# Fitting an antibody to a charged helix and its neighbouring strands

This site on a cation transporter from Gammaproteobacteria poses a mixed chemical problem. A helix displays positive and negative side chains close together, while the strands beside it offer small hydrophobic groups and polar backbone. An antibody Fv has to accommodate both surfaces at once.

Target sequence: MTEITVNGMTCTSCATHVKDALEKIPGVNAAVVSYPESRAQVMADTAVSHNQLLAAIAALGYQGSIRVGEFKDEPKIRDALECAGVHIALIGSGG

Starting Fv: VH: QVQLVQSGAEVKKPGASVKVSCKASGYNIANHKIHWVRQAPGQGLEWIGEFVAFFDYTNYNEKFKSKATMTVDTSTNTAYMELSSLRSEDTAVYYCASGMRGLDGQLKYYWGQGTLVTVSS VL: DIQMTQSPSSLSASVGDRVTITCSASSSVDDVYWYQQKPGKAPKLLIYDTSNLASGVPSRFSGSGSGTDYTFTISSLQPEDIATYYCQQDSDYPWTFGQGTKVEIK

The predicted pose of the binder on its target:
Amino acid sequence: MTEITVNGMTCTSCATHVKDALEKIPGVNAAVVSYPESRAQVMADTAVSHNQLLAAIAALGYQGSIRVGEFKDEPKIRDALECAGVHIALIGSGG
Amino acid sequence: QVQLVQSGAEVKKPGASVKVSCKASGYNIANHKIHWVRQAPGQGLEWIGEFVAFFDYTNYNEKFKSKATMTVDTSTNTAYMELSSLRSEDTAVYYCASGMRGLDGQLKYYWGQGTLVTVSS
Amino acid sequence: DIQMTQSPSSLSASVGDRVTITCSASSSVDDVYWYQQKPGKAPKLLIYDTSNLASGVPSRFSGSGSGTDYTFTISSLQPEDIATYYCQQDSDYPWTFGQGTKVEIK
Repeated sequence: MTEITVNGMTCTSCATHVKDALEKIPGVNAAVVSYPESRAQVMADTAVSHNQLLAAIAALGYQGSIRVGEFKDEPKIRDALECAGVHIALIGSGG
Repeated sequence: QVQLVQSGAEVKKPGASVKVSCKASGYNIANHKIHWVRQAPGQGLEWIGEFVAFFDYTNYNEKFKSKATMTVDTSTNTAYMELSSLRSEDTAVYYCASGMRGLDGQLKYYWGQGTLVTVSS
Repeated sequence: DIQMTQSPSSLSASVGDRVTITCSASSSVDDVYWYQQKPGKAPKLLIYDTSNLASGVPSRFSGSGSGTDYTFTISSLQPEDIATYYCQQDSDYPWTFGQGTKVEIK
């Protein structure tokens, strides 16, 4: 699992466009994009490069940066009950 | 081989609830998007919503937000959809579906065989 | 919601005929998907991303279009192609499908 900061989105519709672009990349299984959190979470095959993800975001006119190794010590999936139903993967099961 | 196998047909009275299952094999359901779609007899297809268990992400068609509840049991690799307060117009075949885009860019969609839910007084 | 309108609602053609089905979106979409559904069966994906043939689907099936206007074609109708065909968009939520086109053999 890869987590990306996405700057430049101004609404939920922008987040849907980013999600659609990411999910059309060969080897991407699922993407969840949050406009309020300026964040994309991507589940993909290990063969999918970070540059492919960033290029798709840039093509829409947004600015992406990879959050390598940065999962905050926030509640993982198990503690997401306090968030508005949004869960963040622990180390992105990307194994 | 990827396969989605759904639970059998159900007959319910108005006001009851039903829970339809969709057991996946050949892949880990938790890491992929699952869709639910219904088709009333002789009618077209209606999208109910999508779910990604790993992200605990749901997105419901507004029409079904108070009707349907989607869940996944990752230990049994099974998706569920519960329909509440059933009415006769909820009579339909309910399908689960999952799409996969491979490294070659090919999109494959796998559909369950469908579960007929009949609501009659 | 983006409404998808298919034309025609039904058609009858001879084996070997070219069959064309159109799908019109109420607002611009990025891509359209085409499904085949036979009685009592789940839908089967034929065309994804507007023009790409799904794995194992015969080459007589094709798709094209952009914006609001999309076309699905069977170049030479075969007896096993008797089915209802649906277009679908996923560019905006909720997903929406066309009302379907029933294809029969004369």

Nothing here is measured: the structures and all effects on binding are computed predictions. Antibody residues carry a VH or VL prefix, unprefixed residues belong to the target, and numbering is sequential along each chain. The baseline is the best design so far.

## 1. VL Asp49Trp

Does VL Asp49Trp make this a better binder? No, it is predicted to be a worse one. The CDR-L2 aspartate grazes Lys24, so its charge may be useful. The tryptophan variant has no reliable pose to inspect, and the baseline stands.

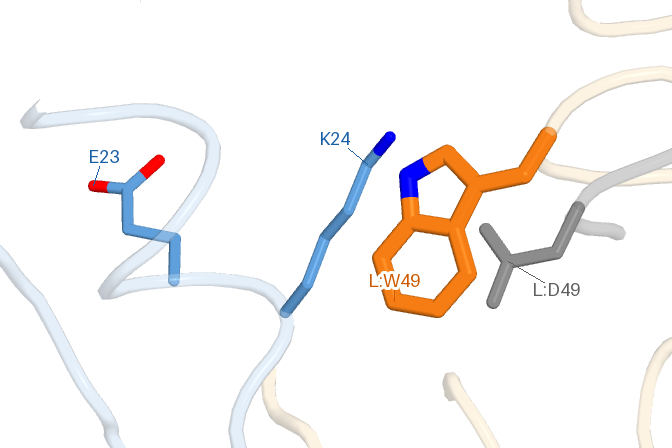
VL Asp49Trp near Glu23 and Lys24, with the old side chain gray, the new one orange and target residues blue. Throughout, dashed lines are the polar contacts of just the one model drawn; the description keeps to bonds found in a majority of the models.

## 2. VL Ser91Asn

Does binding get worse or better with VL Ser91Asn? Most likely neither, by prediction. This CDR-L3 serine brushes Thr16 and Asp20, and asparagine adds only a similarly faint touch on His17. Serine stays.

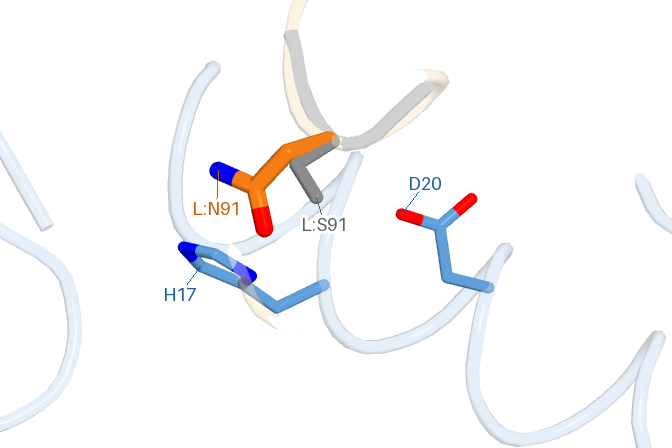
VL Ser91Asn near His17 and Asp20, with the old binder overlaid on the new pose.

## 3. VH Phe55Ile, Asp56Lys and Arg101Gly

If the baseline acquires VH Phe55Ile, Asp56Lys and Arg101Gly, which way does predicted binding move? Sharply downward, with no dependable pose.

In the baseline, VH Phe55 covers Met1, Ala30, Val32 and Gln41 through Met43. VH Arg101 lies against Lys24 and Pro26 and hydrogen-bonds to the backbones of Glu23 and Gly27, while VH Asp56 makes no lasting contact. Two well-connected side chains change together, so the blame cannot be divided.

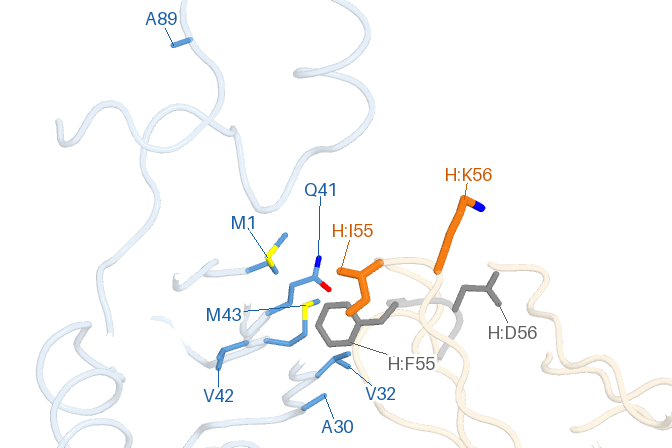
VH Phe55Ile and Asp56Lys, with target residues including Met1, Val32 and Met43.

## 4. VL Asp30Pro

Will VL Asp30Pro let the antibody engage more strongly? Yes, it is predicted to. Aspartate only skims Lys24, and proline skims both Lys24 and Asp20. Elsewhere, VH Lys33 settles against Glu23 and VL Asp90 gains a backbone hydrogen bond to Lys19. Proline may steady CDR-L1 or relieve repulsion near Asp20, and it joins the baseline.

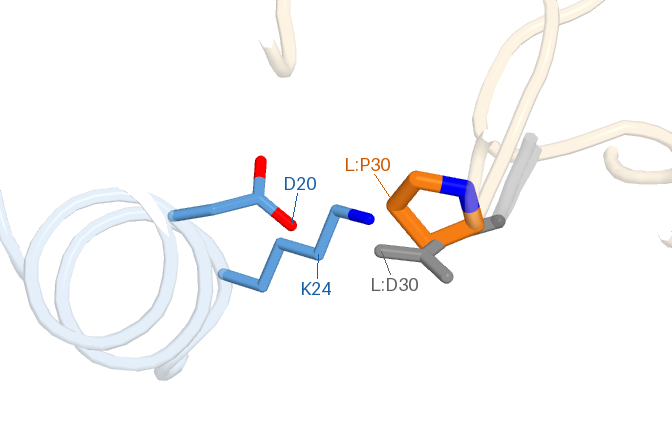
VL Asp30Pro beside Asp20 and Lys24.

## 5. VH Arg101Lys with VL Asp49Leu and Tyr93Phe

Do VH Arg101Lys, VL Asp49Leu and VL Tyr93Phe improve the binder? No, the prediction is far worse. They remove the arginine that bonds to Glu23's backbone, an acid near Lys24 and a hydroxyl suited to bonding with Lys19. Any of these could matter, but without a trustworthy pose the cause stays open.

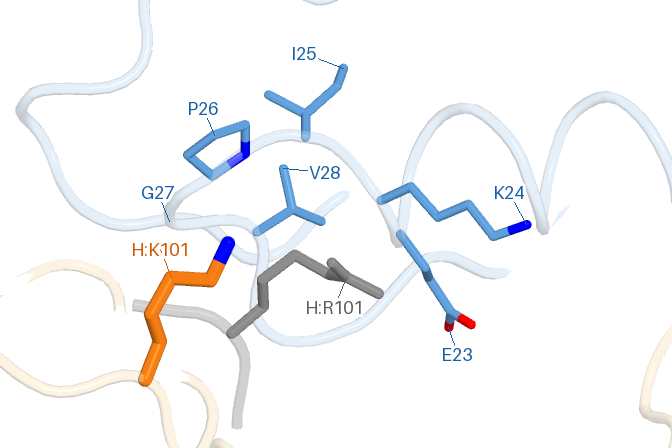
VH Arg101Lys beside Glu23 through Val28, with the variant overlaid on the earlier pose.

## 6. VH Phe55Leu

Is binding worse or better with VH Phe55Leu? Better, the prediction says. Leucine keeps this CDR-H2 position against Met1, Val32, Gln41 and Met43 but gives up Val42, while VH Lys33 gains contact with Ala30. A smaller hydrophobic group may let the neighbouring loops seat more comfortably. The leucine is carried forward.

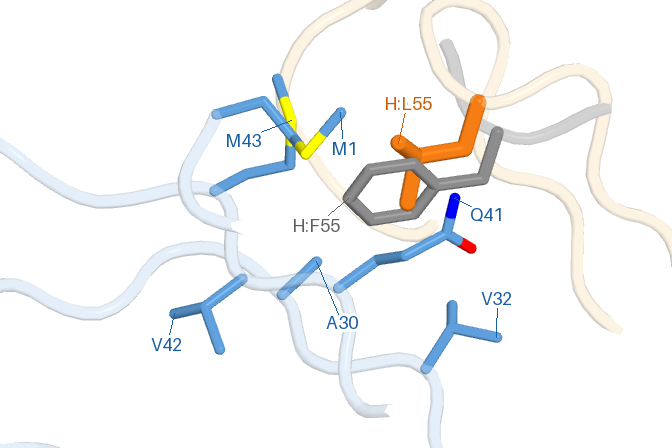
VH Phe55Leu among Met1, Ala30, Val32 and Gln41 through Met43.

## 7. VL Asp49Trp revisited

If this newer baseline takes VL Asp49Trp, where does binding go? A long way down, by prediction. Tryptophan rests on Lys24, which aspartate hardly reaches. VH Arg101 switches its hydrogen bond from the backbone of Glu23 to that of Lys24, and VL Tyr93 trades packing on Lys19 for a hydrogen bond. The extra surface apparently cannot repay the lost charge or the rearrangement.

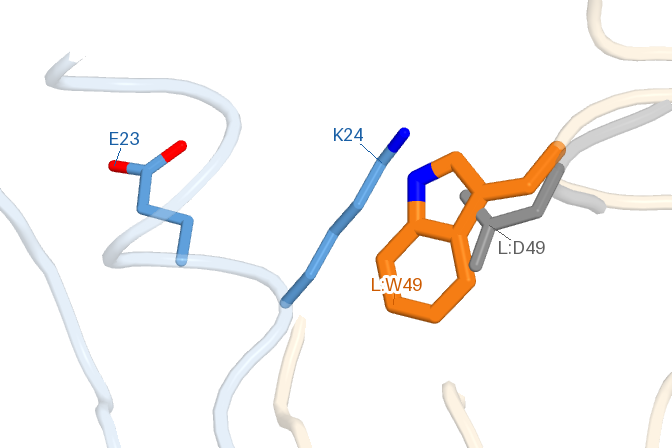
VL Asp49Trp near Glu23 and Lys24, with the old binder overlaid on the new pose.

## 8. VH Tyr57Leu and Gly102Ser with VL Asp49Tyr

Will VH Tyr57Leu, VH Gly102Ser and VL Asp49Tyr tighten the grip? No, it is expected to loosen. VH Leu57 still meets Val32, VH Ser102 keeps the backbone bond to Gly27, and VL Tyr49 now leans on Lys24. However, VH Leu55 loses Met43, VL Tyr93 loses its packing on Lys19, and VH Arg101 again switches from Glu23 to Lys24. No single substitution can be blamed.

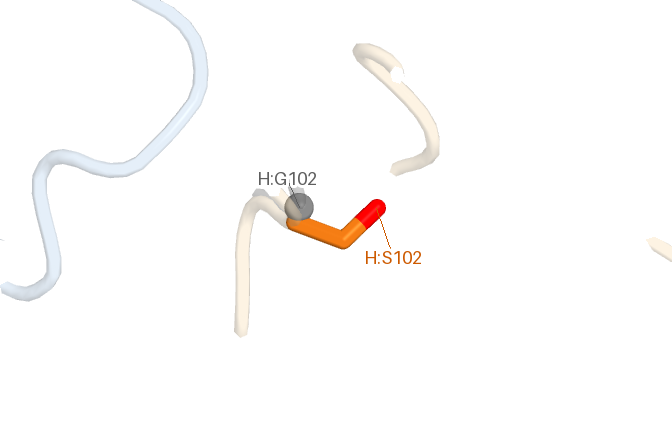
VH Gly102Ser, with no target residue close enough to be drawn.

## 9. VH Met100Tyr with VL Asp90Pro and Trp95Tyr

Do VH Met100Tyr, VL Asp90Pro and VL Trp95Tyr make a better binder? Yes, a far better one in the prediction.

Two positions without stable contacts find partners: VH Tyr100 packs against Asn29, and VL Tyr95 hydrogen-bonds to Lys19. VL Pro90 removes a negative charge close to Asp20, and VL Ser91 takes over that position's backbone bond to Lys19. VH Arg101 lets go of Glu23 and Pro26 but gains a backbone bond with Val28.

Less repulsion and better hydrogen bonding plausibly both help, though their shares are unknown. All three substitutions enter the baseline.

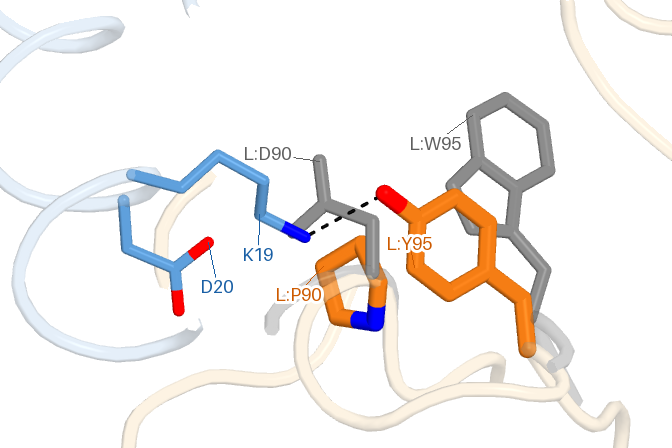
VL Asp90Pro and Trp95Tyr beside Lys19 and Asp20.

## 10. VH Val52Ser with VL Asp92Glu and Tyr95Ala

Does binding get worse or better with VH Val52Ser, VL Asp92Glu and VL Tyr95Ala? Most likely worse, as modelled. Serine loses valine's light contacts with the strands, alanine cannot hydrogen-bond to Lys19, and VH Arg101 loses its Val28 bond. A new bond from VL Glu92 to His17 and extra packing by VH Leu55 apparently fail to compensate.

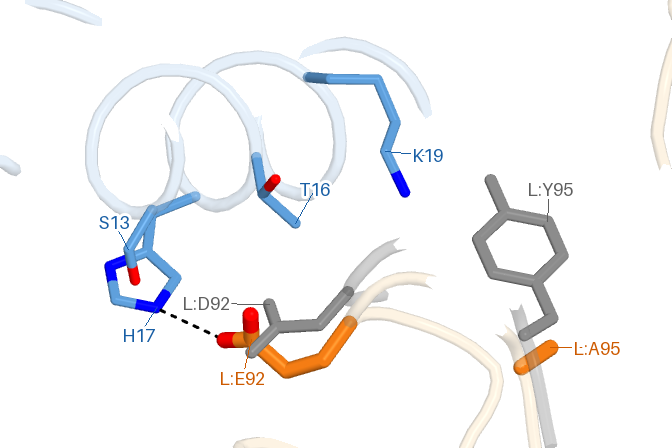
VL Asp92Glu and Tyr95Ala with Ser13, Thr16, His17 and Lys19.

## 11. VH Lys33Tyr

Suppose the baseline acquires VH Lys33Tyr: which way does binding move? Steeply downward, by prediction. Tyrosine preserves this CDR-H1 position's contacts with Ala30 and Ala31, but replaces the salt bridge to Glu23 with a hydrogen bond and packing. VL Ser91 and VL Tyr93 each lose a contact with Lys19. The positive charge probably matters, although the ring's bulk may also hurt.

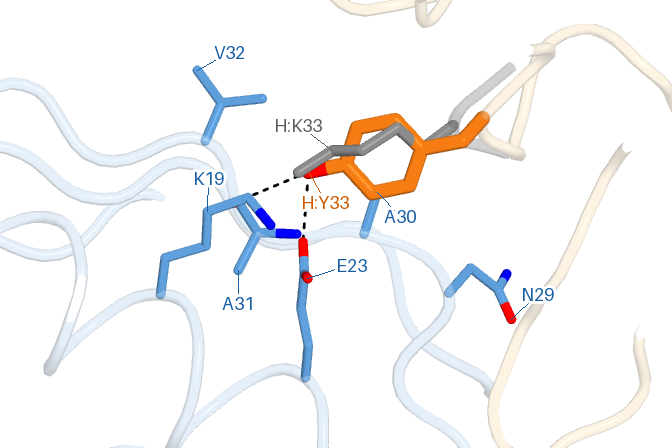
VH Lys33Tyr with Lys19, Glu23 and Asn29 through Val32.

## 12. VL Asp49Leu

Will VL Asp49Leu alone engage the target more strongly? No, less strongly in the prediction. Leucine makes fuller contact with Lys24 than aspartate does, and VH Arg101 regains Pro26. As with tryptophan, the likely lesson is that an opposite charge near this lysine is worth more than packing against it.

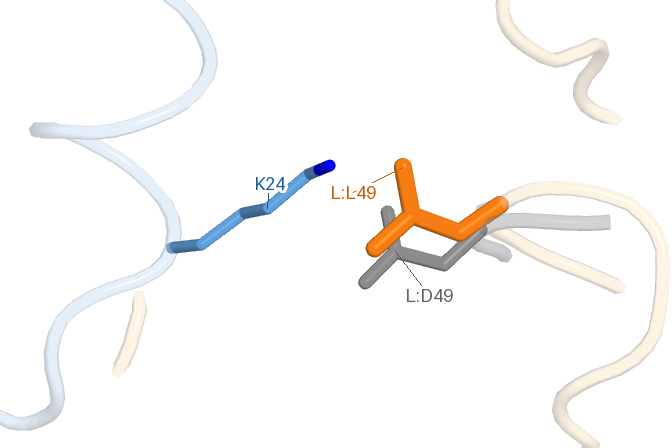
VL Asp49Leu beside Lys24.

## 13. VH Tyr57Glu and Arg101Lys with VL Pro30Tyr

Do VH Tyr57Glu, VH Arg101Lys and VL Pro30Tyr give a better binder? No, a worse one is predicted. VH Lys101 keeps both backbone bonds to Gly27 and Val28, and VL Tyr30 reaches His17. But VH Glu57 retains little of tyrosine's contact with Val32, and VH Leu55 loses Met43. A charge beside the hydrophobic patch may be costly, as may losing the proline.

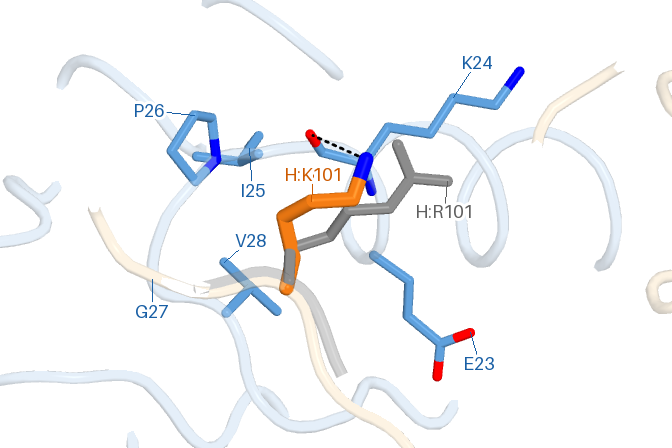
VH Arg101Lys alongside Glu23 through Val28.

## 14. VH Arg101Ile

Is binding worse or better with VH Arg101Ile? Far worse, as computed. Arginine lies against Lys24 and pairs its backbone with Gly27 and Val28, whereas isoleucine holds no steady contact. The pose shifts, and VL Ser91 and VL Tyr93 lose contacts with Lys19. A short, β-branched side chain may be unable to support this CDR-H3 arrangement.

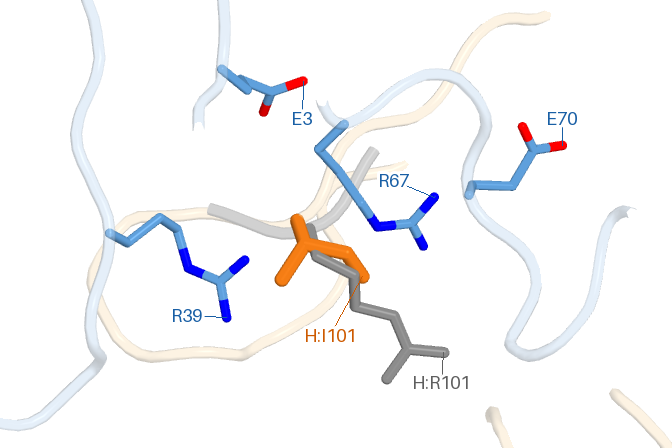
VH Arg101Ile with Glu3, Arg39, Arg67 and Glu70, the old binder overlaid on the new pose.

## 15. VH Arg101Glu and Leu103Tyr with VL Pro90Arg

If the baseline takes VH Arg101Glu, VH Leu103Tyr and VL Pro90Arg, where does predicted binding go? Far downward. The set reverses the charge at VH 101, enlarges a residue lying against Gly27 and Asp45, and puts a positive charge where proline brushes Lys19 and Asp20. No credible pose emerges to separate these effects.

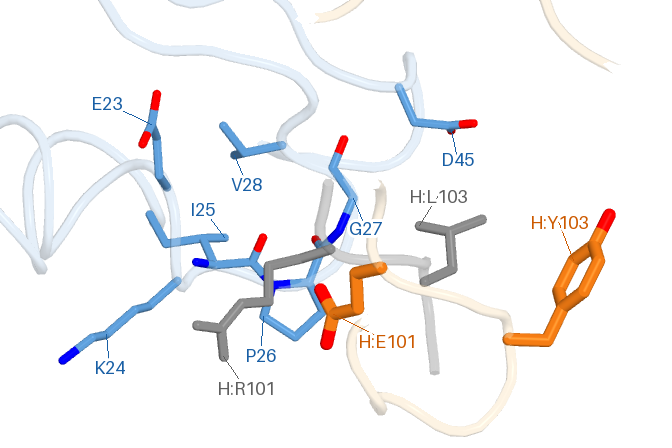
VH Arg101Glu and Leu103Tyr near Glu23 through Val28 and Asp45, overlaid on the earlier pose.

## 16. VH Tyr100Phe

Will VH Tyr100Phe strengthen the hold? No, predicted binding is about the same. Both rings rest on Asn29, suggesting that the hydroxyl is dispensable, even though VH Arg101 loses its Val28 bond. Tyrosine stays.

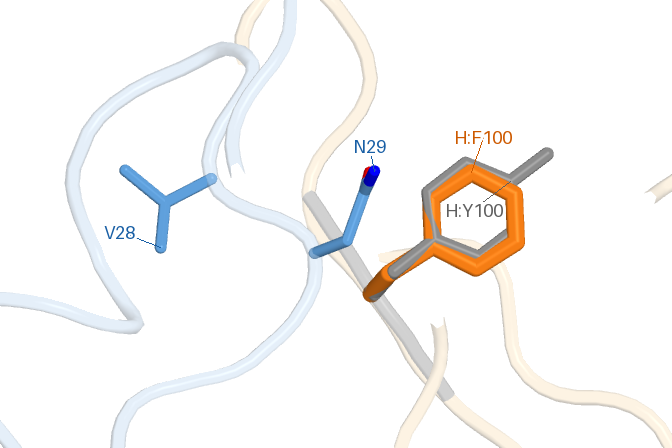
VH Tyr100Phe beside Val28 and Asn29.

## What this target wants

The best design comes from trial 9 and is predicted to bind far better than the start. It carries VH Phe55Leu and Met100Tyr with VL Asp30Pro, Asp90Pro and Trp95Tyr.

Final Fv: VH: QVQLVQSGAEVKKPGASVKVSCKASGYNIANHKIHWVRQAPGQGLEWIGEFVAFLDYTNYNEKFKSKATMTVDTSTNTAYMELSSLRSEDTAVYYCASGYRGLDGQLKYYWGQGTLVTVSS VL: DIQMTQSPSSLSASVGDRVTITCSASSSVPDVYWYQQKPGKAPKLLIYDTSNLASGVPSRFSGSGSGTDYTFTISSLQPEDIATYYCQQPSDYPYTFGQGTKVEIK

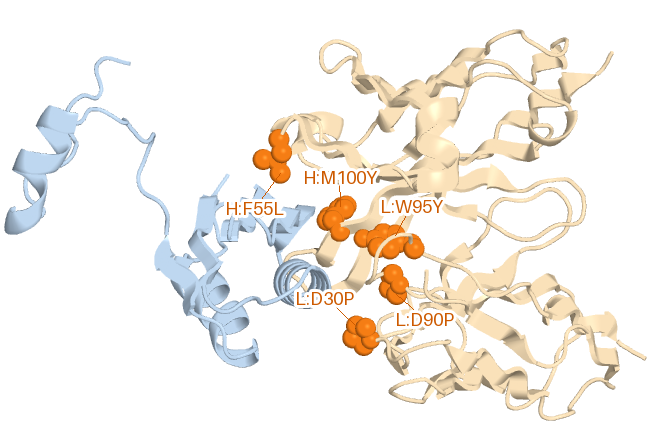
The final complex, with the target pale blue, the binder pale orange and the changed side chains as orange spheres.

Along the helix, the predictions favor complementary charges: VH Lys33 for Glu23, and VL Asp31 and VL Asp49 for Lys24, the former making a salt bridge. Lys19 takes hydrogen bonds from VL Tyr93, VL Tyr95 and the backbone of VL Ser91. Near Asp20, the best design has prolines in place of acids at VL 30 and 90, though only the first is tested alone.

Across the strands, they favor leucine at VH 55 for the patch around Val32 and Met43, with VH Phe54 and VH Tyr57 alongside and an aromatic ring at VH 100 on Asn29. VH Arg101 and VH Gly102 supply backbone bonds to Gly27, and the arginine also pairs with Val28.

They argue against trading the charges at VH 33, VH 101 or VL 49 for hydrophobic or aromatic bulk, even where the new side chain touches more of the target.